# Minibinder edits against an Arsenophonus filamentous hemagglutinin N-terminal domain-containing protein

Target sequence, possibly a single domain of the protein: MKNKKIRYSRNIIYFIASYPLLPVFSSTVQPADEKTQLTVKNQIAVIDIAAPNRAGISHNRYQQFNIPPEGAVLNNAIQPAKSELAGQLAKNGQLGEQTATLIINEVTGSSSSQLNGKLEIAGKKADVIIANPNGISCDG

Starting binder: HDDDDDDVDGFSVVIFDSDDGDLSPEDYVKKLKKLIRKLQKLLKNGDGDDQDFIRKLIRKLRKIYDRWARIVKRERDDD

Folding the sequences together gives this model.
Amino acid sequence: MKNKKIRYSRNIIYFIASYPLLPVFSSTVQPADEKTQLTVKNQIAVIDIAAPNRAGISHNRYQQFNIPPEGAVLNNAIQPAKSELAGQLAKNGQLGEQTATLIINEVTGSSSSQLNGKLEIAGKKADVIIANPNGISCDG
Amino acid sequence: HDDDDDDVDGFSVVIFDSDDGDLSPEDYVKKLKKLIRKLQKLLKNGDGDDQDFIRKLIRKLRKIYDRWARIVKRERDDD
């Protein structure tokens, strides 16, 4: 009777894995490299976007890119800025003195994107593109 | 003939502006044209970005532009 308790201690918690999109706040946005940095403030994901190129384009790559109902923030600020979602934010230290005019968010991983909340830009406004070969779903 | 035609339908794109949630169809078409020109300049200047991804993105944006331009034209013709 060894199967019942010891093996099935997993069985008691077995359906954590039936949730392929486990709602772990640290996993809704997962940058693919160090050029794009994630922090969390007031339970809101704050994305310090990559330094823009000479054309003003910040290209950010992700393993996962989802926006939960509470939203997320792209930080395009070269000075401290207020975010409606996350409150007071420090500047994005990666930008130096140049803000982006276009923010590209490319998913290079294997999951689709669920856009279920607001994506706010802190600092200078910009156009935003989200591109995912695995599909994008907008709850609305 | 190459395989790029299938790749244009291979990824989804969402575009929005930090100012307003809702763009009129005409304003959306204008924004698409502006973004396409910006990305075309990036390719021409050879600034070291992932050129293959940028080419695919431009092709996708052009298809979206063509669809919305036809929608805008039809709605004007209905008036």

All structures and changes in binding described here were predicted computationally, and none was measured.

## Trial 1: V14Q

The binder edit V14Q was predicted to be tolerated, ranking about level with the starting design, and was not kept. V14, in the binder's strand, lay against target L115 and I136 and made a backbone hydrogen bond with target I130. Glutamine lost the I136 contact but retained the rest, suggesting that the backbone pairing mattered more here than a hydrophobic side chain.

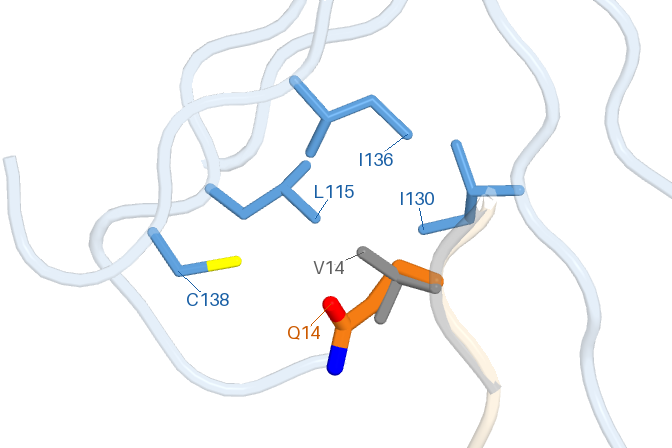
V14Q beside target L115, I130, I136 and C138, with the old side chain in gray, the new one in orange and target residues in blue. Throughout, dashed lines are the polar contacts of just the one model drawn; a bond that most other predictions lack is treated as absent in the text.

## Trial 2: F16S and K31L

Together, F16S and K31L left the ranking essentially unchanged, so the starting design stayed. In the strand, serine gave up the contacts of F16 with target L119 and V128 but preserved the backbone hydrogen bond to V128. In the first helix, leucine still touched target D127 but could not form the salt bridge that K31 had made. Neither the aromatic ring nor the charge pair appeared essential, although the edits could have offset each other.

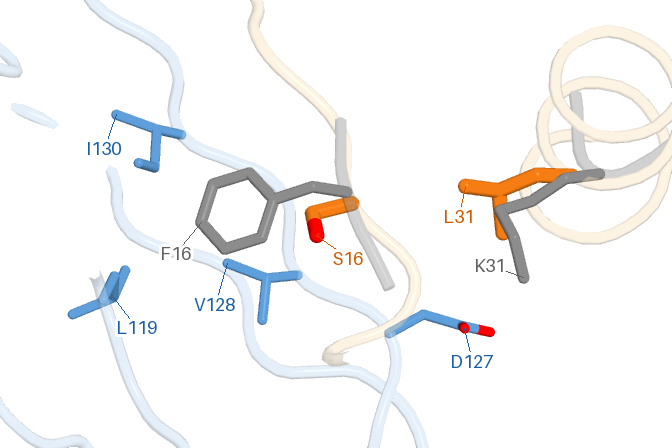
F16S and K31L with target L119, D127, V128 and I130.

## Trial 3: I15Y and S18Y

The variant carrying I15Y and S18Y ranked worse than the starting design and was discarded. Strand position 15 only grazed target V128 and I129 with either side chain. In the following loop, S18 had rested against target I121 and K125, whereas tyrosine found no consistent partner. Binder K31 also lost its packing with target D127, and binder K38 with target L102. The bulky rings may have disturbed the fit, but their separate effects were unresolved.

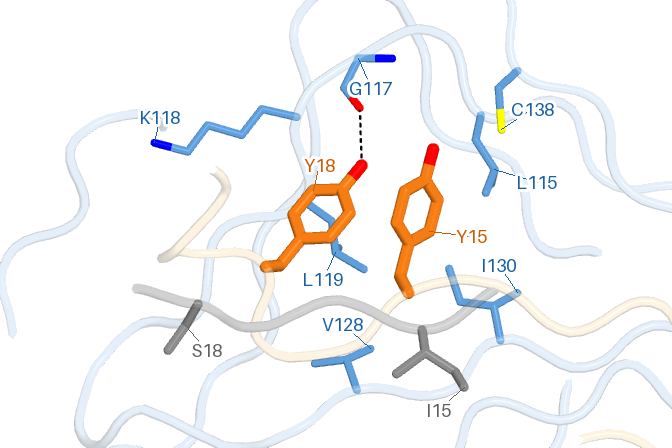
I15Y and S18Y with target residues including L119, V128 and I130.

## Trial 4: K31R and F53E

Combining K31R with F53E was predicted to be severely damaging, and the pair was rejected. The variant could not be placed reliably on the target, so its contacts were unknown. Previously, K31 had formed a salt bridge with target D127, and F53, in the second helix, had nestled among target H59, I104, E106 and A131. Arginine conserves the positive charge, whereas glutamate would bring a negative charge to a partly hydrophobic patch beside E106. F53E was therefore the likelier cause, though it was not tested alone.

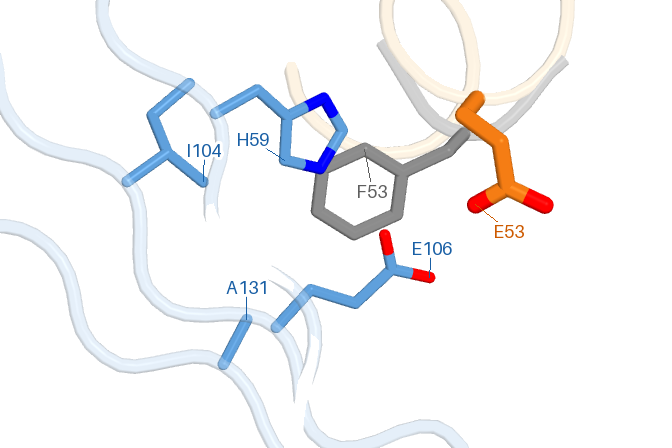
F53E, laid onto the earlier design's pose, with target H59, I104, E106 and A131.

## Trial 5: V14A

V14A ranked neither higher nor lower than the starting design and was not adopted. Alanine retained the backbone hydrogen bond with target I130 and the contact with I136, but no longer reached L115. Binder K31 also lost its packing with target D127. As with glutamine, reduced side-chain contact at position 14 seemed to cost little while the backbone stayed paired.

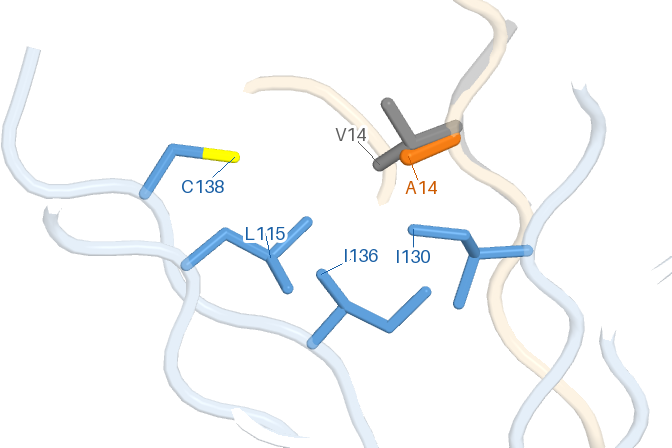
V14A with target L115, I130, I136 and C138.

## Trial 6: S12G

With S12G, the binder was predicted to bind more tightly, and this variant became the best design so far. Glycine maintained the strand's backbone hydrogen bond with target N132 but lost the contacts that serine had made with target G135 and I136. Binder K38 also lost a hydrogen bond to the backbone of target A55, and binder K31 its packing with target D127. These losses did not explain the gain. Glycine may have relieved crowding or let the backbone settle more easily against the target loop.

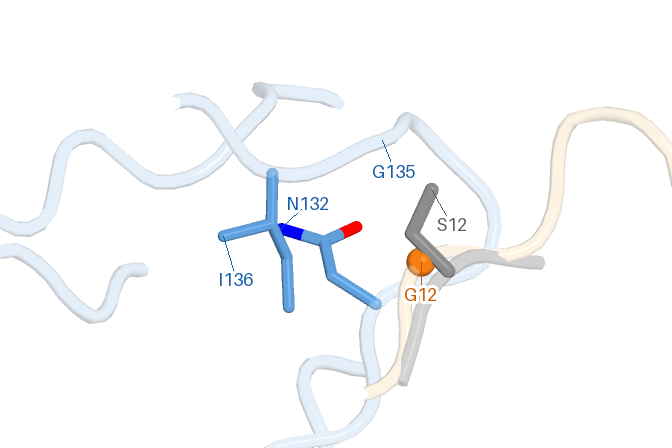
S12G with target N132, G135 and I136.

## Trial 7: D17P and S18G

Adding D17P and S18G was predicted to be advantageous, and both were carried forward with S12G. In the loop after the strand, D17 had sat near the like charge of target D127, while proline only brushed target A126 and D127. G18 exchanged the serine's contacts with target I121 and K125 for a backbone hydrogen bond to D127.

The salt bridge to target K125 passed from binder D19 to D20, leaving D19 near target D127. Binder K31 regained its packing with D127, and binder D50 lost a hydrogen bond to target H59. The reshaped loop and new hydrogen bond could account for the gain. Charge relief was less certain, since another aspartate now approached D127, and neither edit could be credited alone.

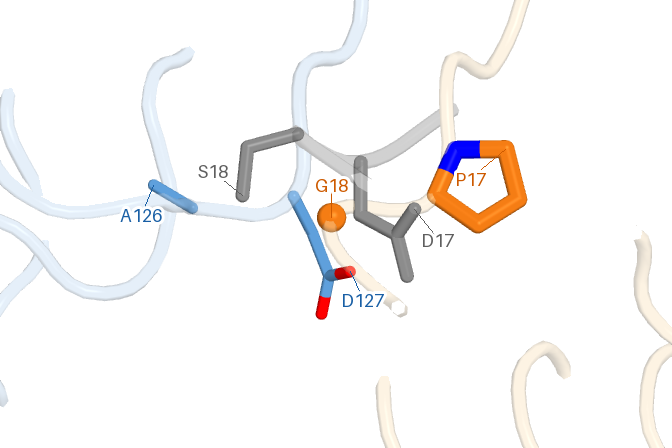
D17P and S18G with target A126 and D127, the old binder laid onto the new pose.

## Trial 8: G12Q and G18P

G12Q with G18P ranked far lower than the best design so far, and both glycines were retained. Q12 kept the backbone pairing with target N132, touched target G135 and I136, and hydrogen-bonded to the I136 backbone. However, binder G10 lost its backbone hydrogen bond with G135. P18 contacted target K125, A126 and D127, but the backbone hydrogen bond to D127 disappeared, consistent with proline's lack of an amide hydrogen. The added contacts apparently did not make up for the lost backbone bonds, though either edit could have been responsible.

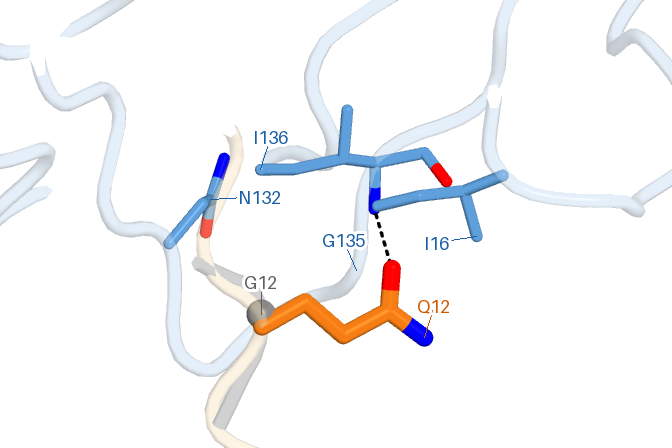
G12Q with target N132, G135 and I136, the old binder laid onto the new pose.

## Trial 9: L61K

The L61K variant was predicted to bind much more weakly and was dropped. L61, in the second helix, had only lightly touched target I129, and lysine made no lasting target contact. The binder shifted: its K31 lost both packing and the salt bridge with target D127, while its L35 gained contact with target I129 and its D50 a hydrogen bond to target H59. So large an effect from so marginal a contact suggested that leucine supported the binder's own hydrophobic packing, where a charge would fit poorly.

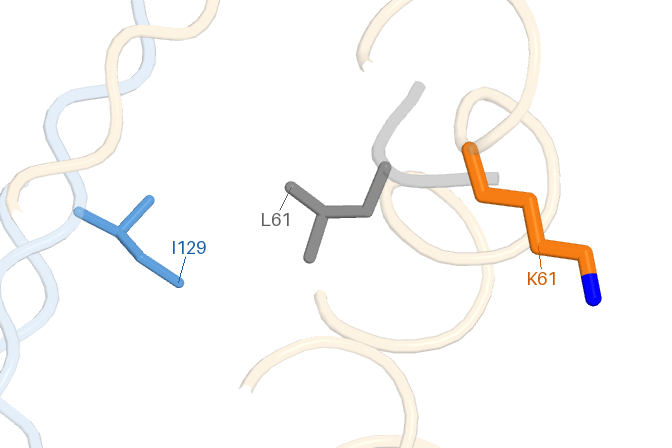
L61K with target I129.

## Trial 10: I15V

I15V made no clear difference to the ranking and was not kept. Like isoleucine, valine only skimmed target V128 and I129, although binder K38 regained its hydrogen bond to the backbone of target A55. Both side chains are β-branched and suit a strand, which probably explained the tolerance.

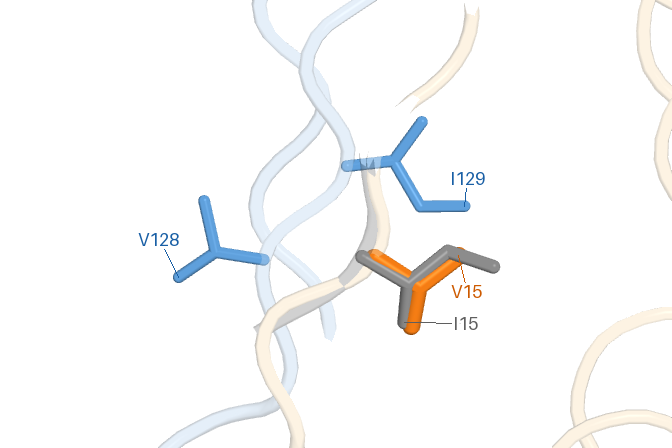
I15V with target V128 and I129.

## Trial 11: G21E

G21E was predicted to be neutral, leaving the best design so far in place. Neither glycine nor glutamate at this loop position engaged the target consistently, so the added charge presumably faced solvent.

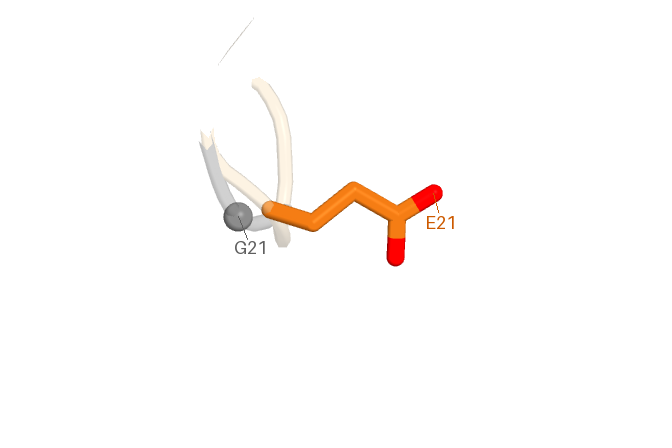
G21E, with no target residue close enough to be drawn.

## Trial 12: F11I and V14F

The pair F11I and V14F ranked lower than the best design so far and was set aside. I11, in the loop before the strand, met target A131, N132 and P133 just as phenylalanine had. F14 retained the valine's contacts and also reached target C138. Elsewhere, binder L35 gained contact with target I129, but the backbone hydrogen bonds from binder G10 to target G135 and from binder G18 to target D127 were lost. A large ring at position 14 may have displaced both ends of the strand, although F11I could also have contributed.

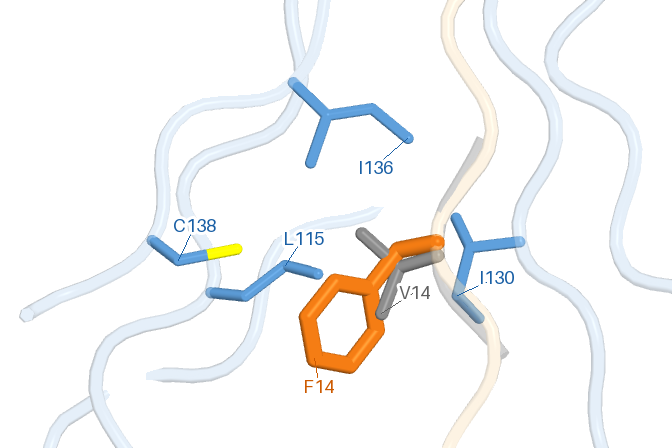
V14F with target L115, I130, I136 and C138.

## Trial 13: V14Q

Applied to the best design so far, V14Q was again predicted to be tolerated, and valine stayed. Glutamine once more lost target I136 while keeping the contact with L115 and the backbone bond with I130. The edits at positions 12, 17 and 18 had evidently not made this site more selective against glutamine.

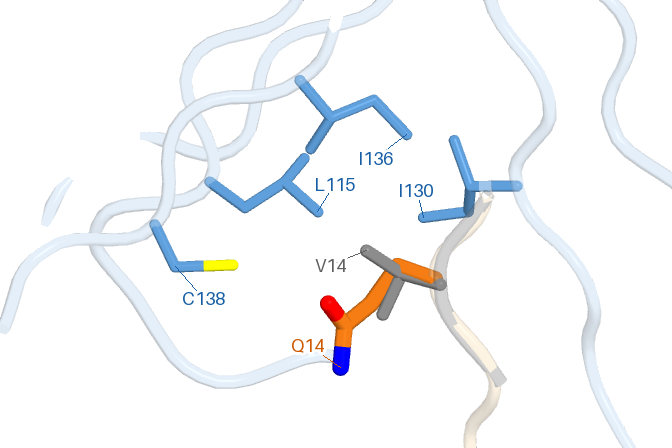
V14Q with target L115, I130, I136 and C138.

## Trial 14: S24T

The ranking held steady with S24T, which was not carried forward. The edit added a methyl group while conserving the hydroxyl, at a loop position where neither residue made regular contact with the target.

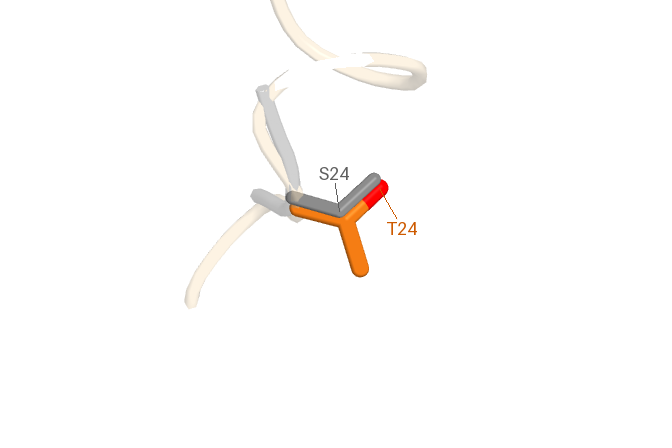
S24T, with no target residue within drawing range.

## Trial 15: D22E

D22E ranked on a par with the best design so far and did not replace it. This loop residue kept its negative charge, and the longer side chain still found no stable target partner.

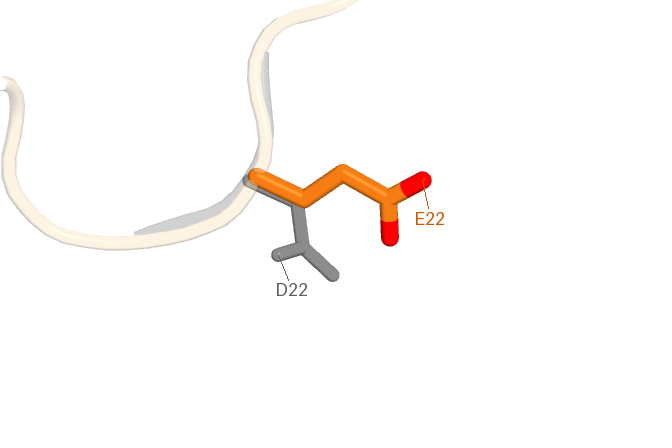
D22E, with no target residue near enough to appear.

## Trial 16: D79Q

No appreciable change in binding was predicted for D79Q, and aspartate was retained. The edit removed a side-chain charge at the binder's C-terminus, which had no persistent target contact before or after.

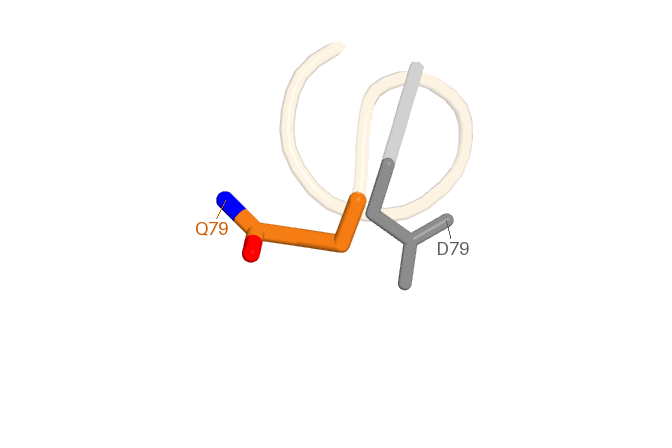
D79Q, with no target residue close enough to be shown.

## Trial 17: I15V and F53Y

I15V combined with F53Y ranked far worse than the best design so far and was rejected. V15 again only grazed target V128 and I129. Y53 still touched target H59 and E106 but lost the hydrophobic partners I104 and A131. Because I15V alone had been neutral in the same design, F53Y was the probable cause. The hydroxyl may have kept the ring out of the nonpolar part of the patch, in line with the result for the variant containing F53E.

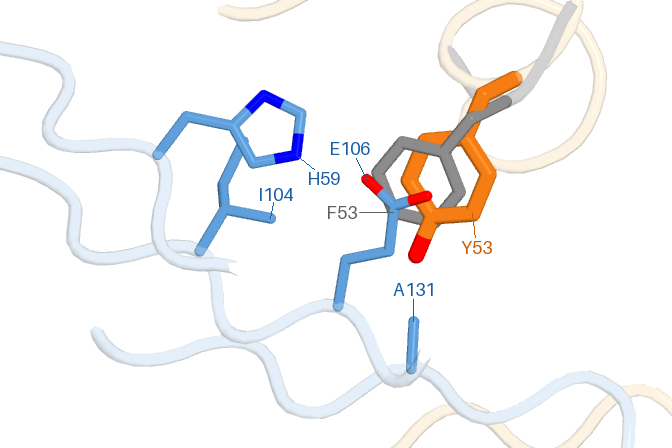
F53Y with target H59, I104, E106 and A131.

## Trial 18: F16I

F16I was predicted to be tolerated without benefit, so phenylalanine remained. Isoleucine lost the ring's contact with target I130 but preserved those with L119 and V128, along with the backbone hydrogen bond to V128. As in the F16S variant, strand pairing seemed to matter more than the ring.

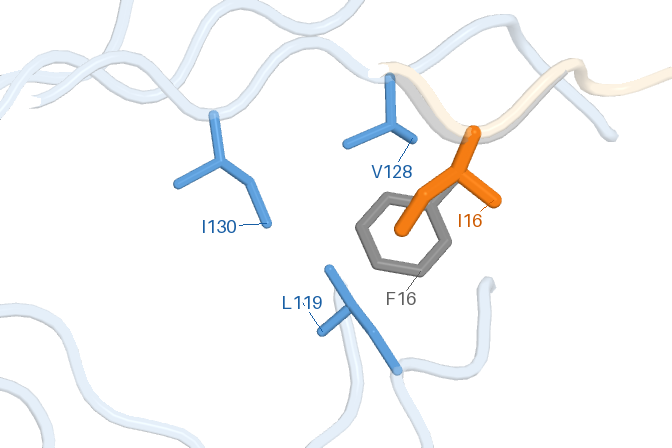
F16I with target L119, V128 and I130.

## Final design

The overall best design came from trial 7 and carried S12G, D17P and S18G. It ranked far higher than the starting binder, and its interface was predicted with confidence.

Final sequence: HDDDDDDVDGFGVVIFPGDDGDLSPEDYVKKLKKLIRKLQKLLKNGDGDDQDFIRKLIRKLRKIYDRWARIVKRERDDD

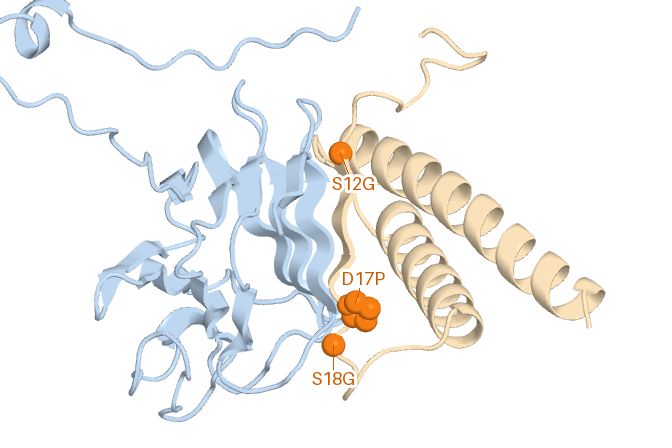
The whole final complex, with the target in pale blue, the binder in pale orange and side chains that differ from the start as orange spheres.

## What the target wants from a binder

The predictions favored a binder strand paired through its backbone, with positions 12, 14 and 16 bonded to target N132, I130 and V128. Backbone bonds from binder G10 to target G135 and from binder G18 to target D127 flanked this pairing. Glycine was preferred over serine at position 12, and proline with glycine at positions 17 and 18. Position 14 accepted valine, alanine or glutamine, and positions 15 and 16 accepted modest hydrophobic substitutions.

On the helices, the predictions favored phenylalanine at position 53, against target H59, I104, E106 and A131, and leucine at position 61. Binder L35, K38 and L57 covered target I57, L102 and I129, and binder D20 paired with target K125, but these binder positions were never edited. The salt bridge from binder K31 to target D127 appeared dispensable in the starting design, and the edits at positions 21, 22, 24 and 79 had little effect.

The predictions argued against polar groups at position 53 and a positive charge at position 61. They also disfavored variants with larger side chains along the strand and its ends that gained contacts but lost the flanking backbone hydrogen bonds, although that evidence came from paired edits.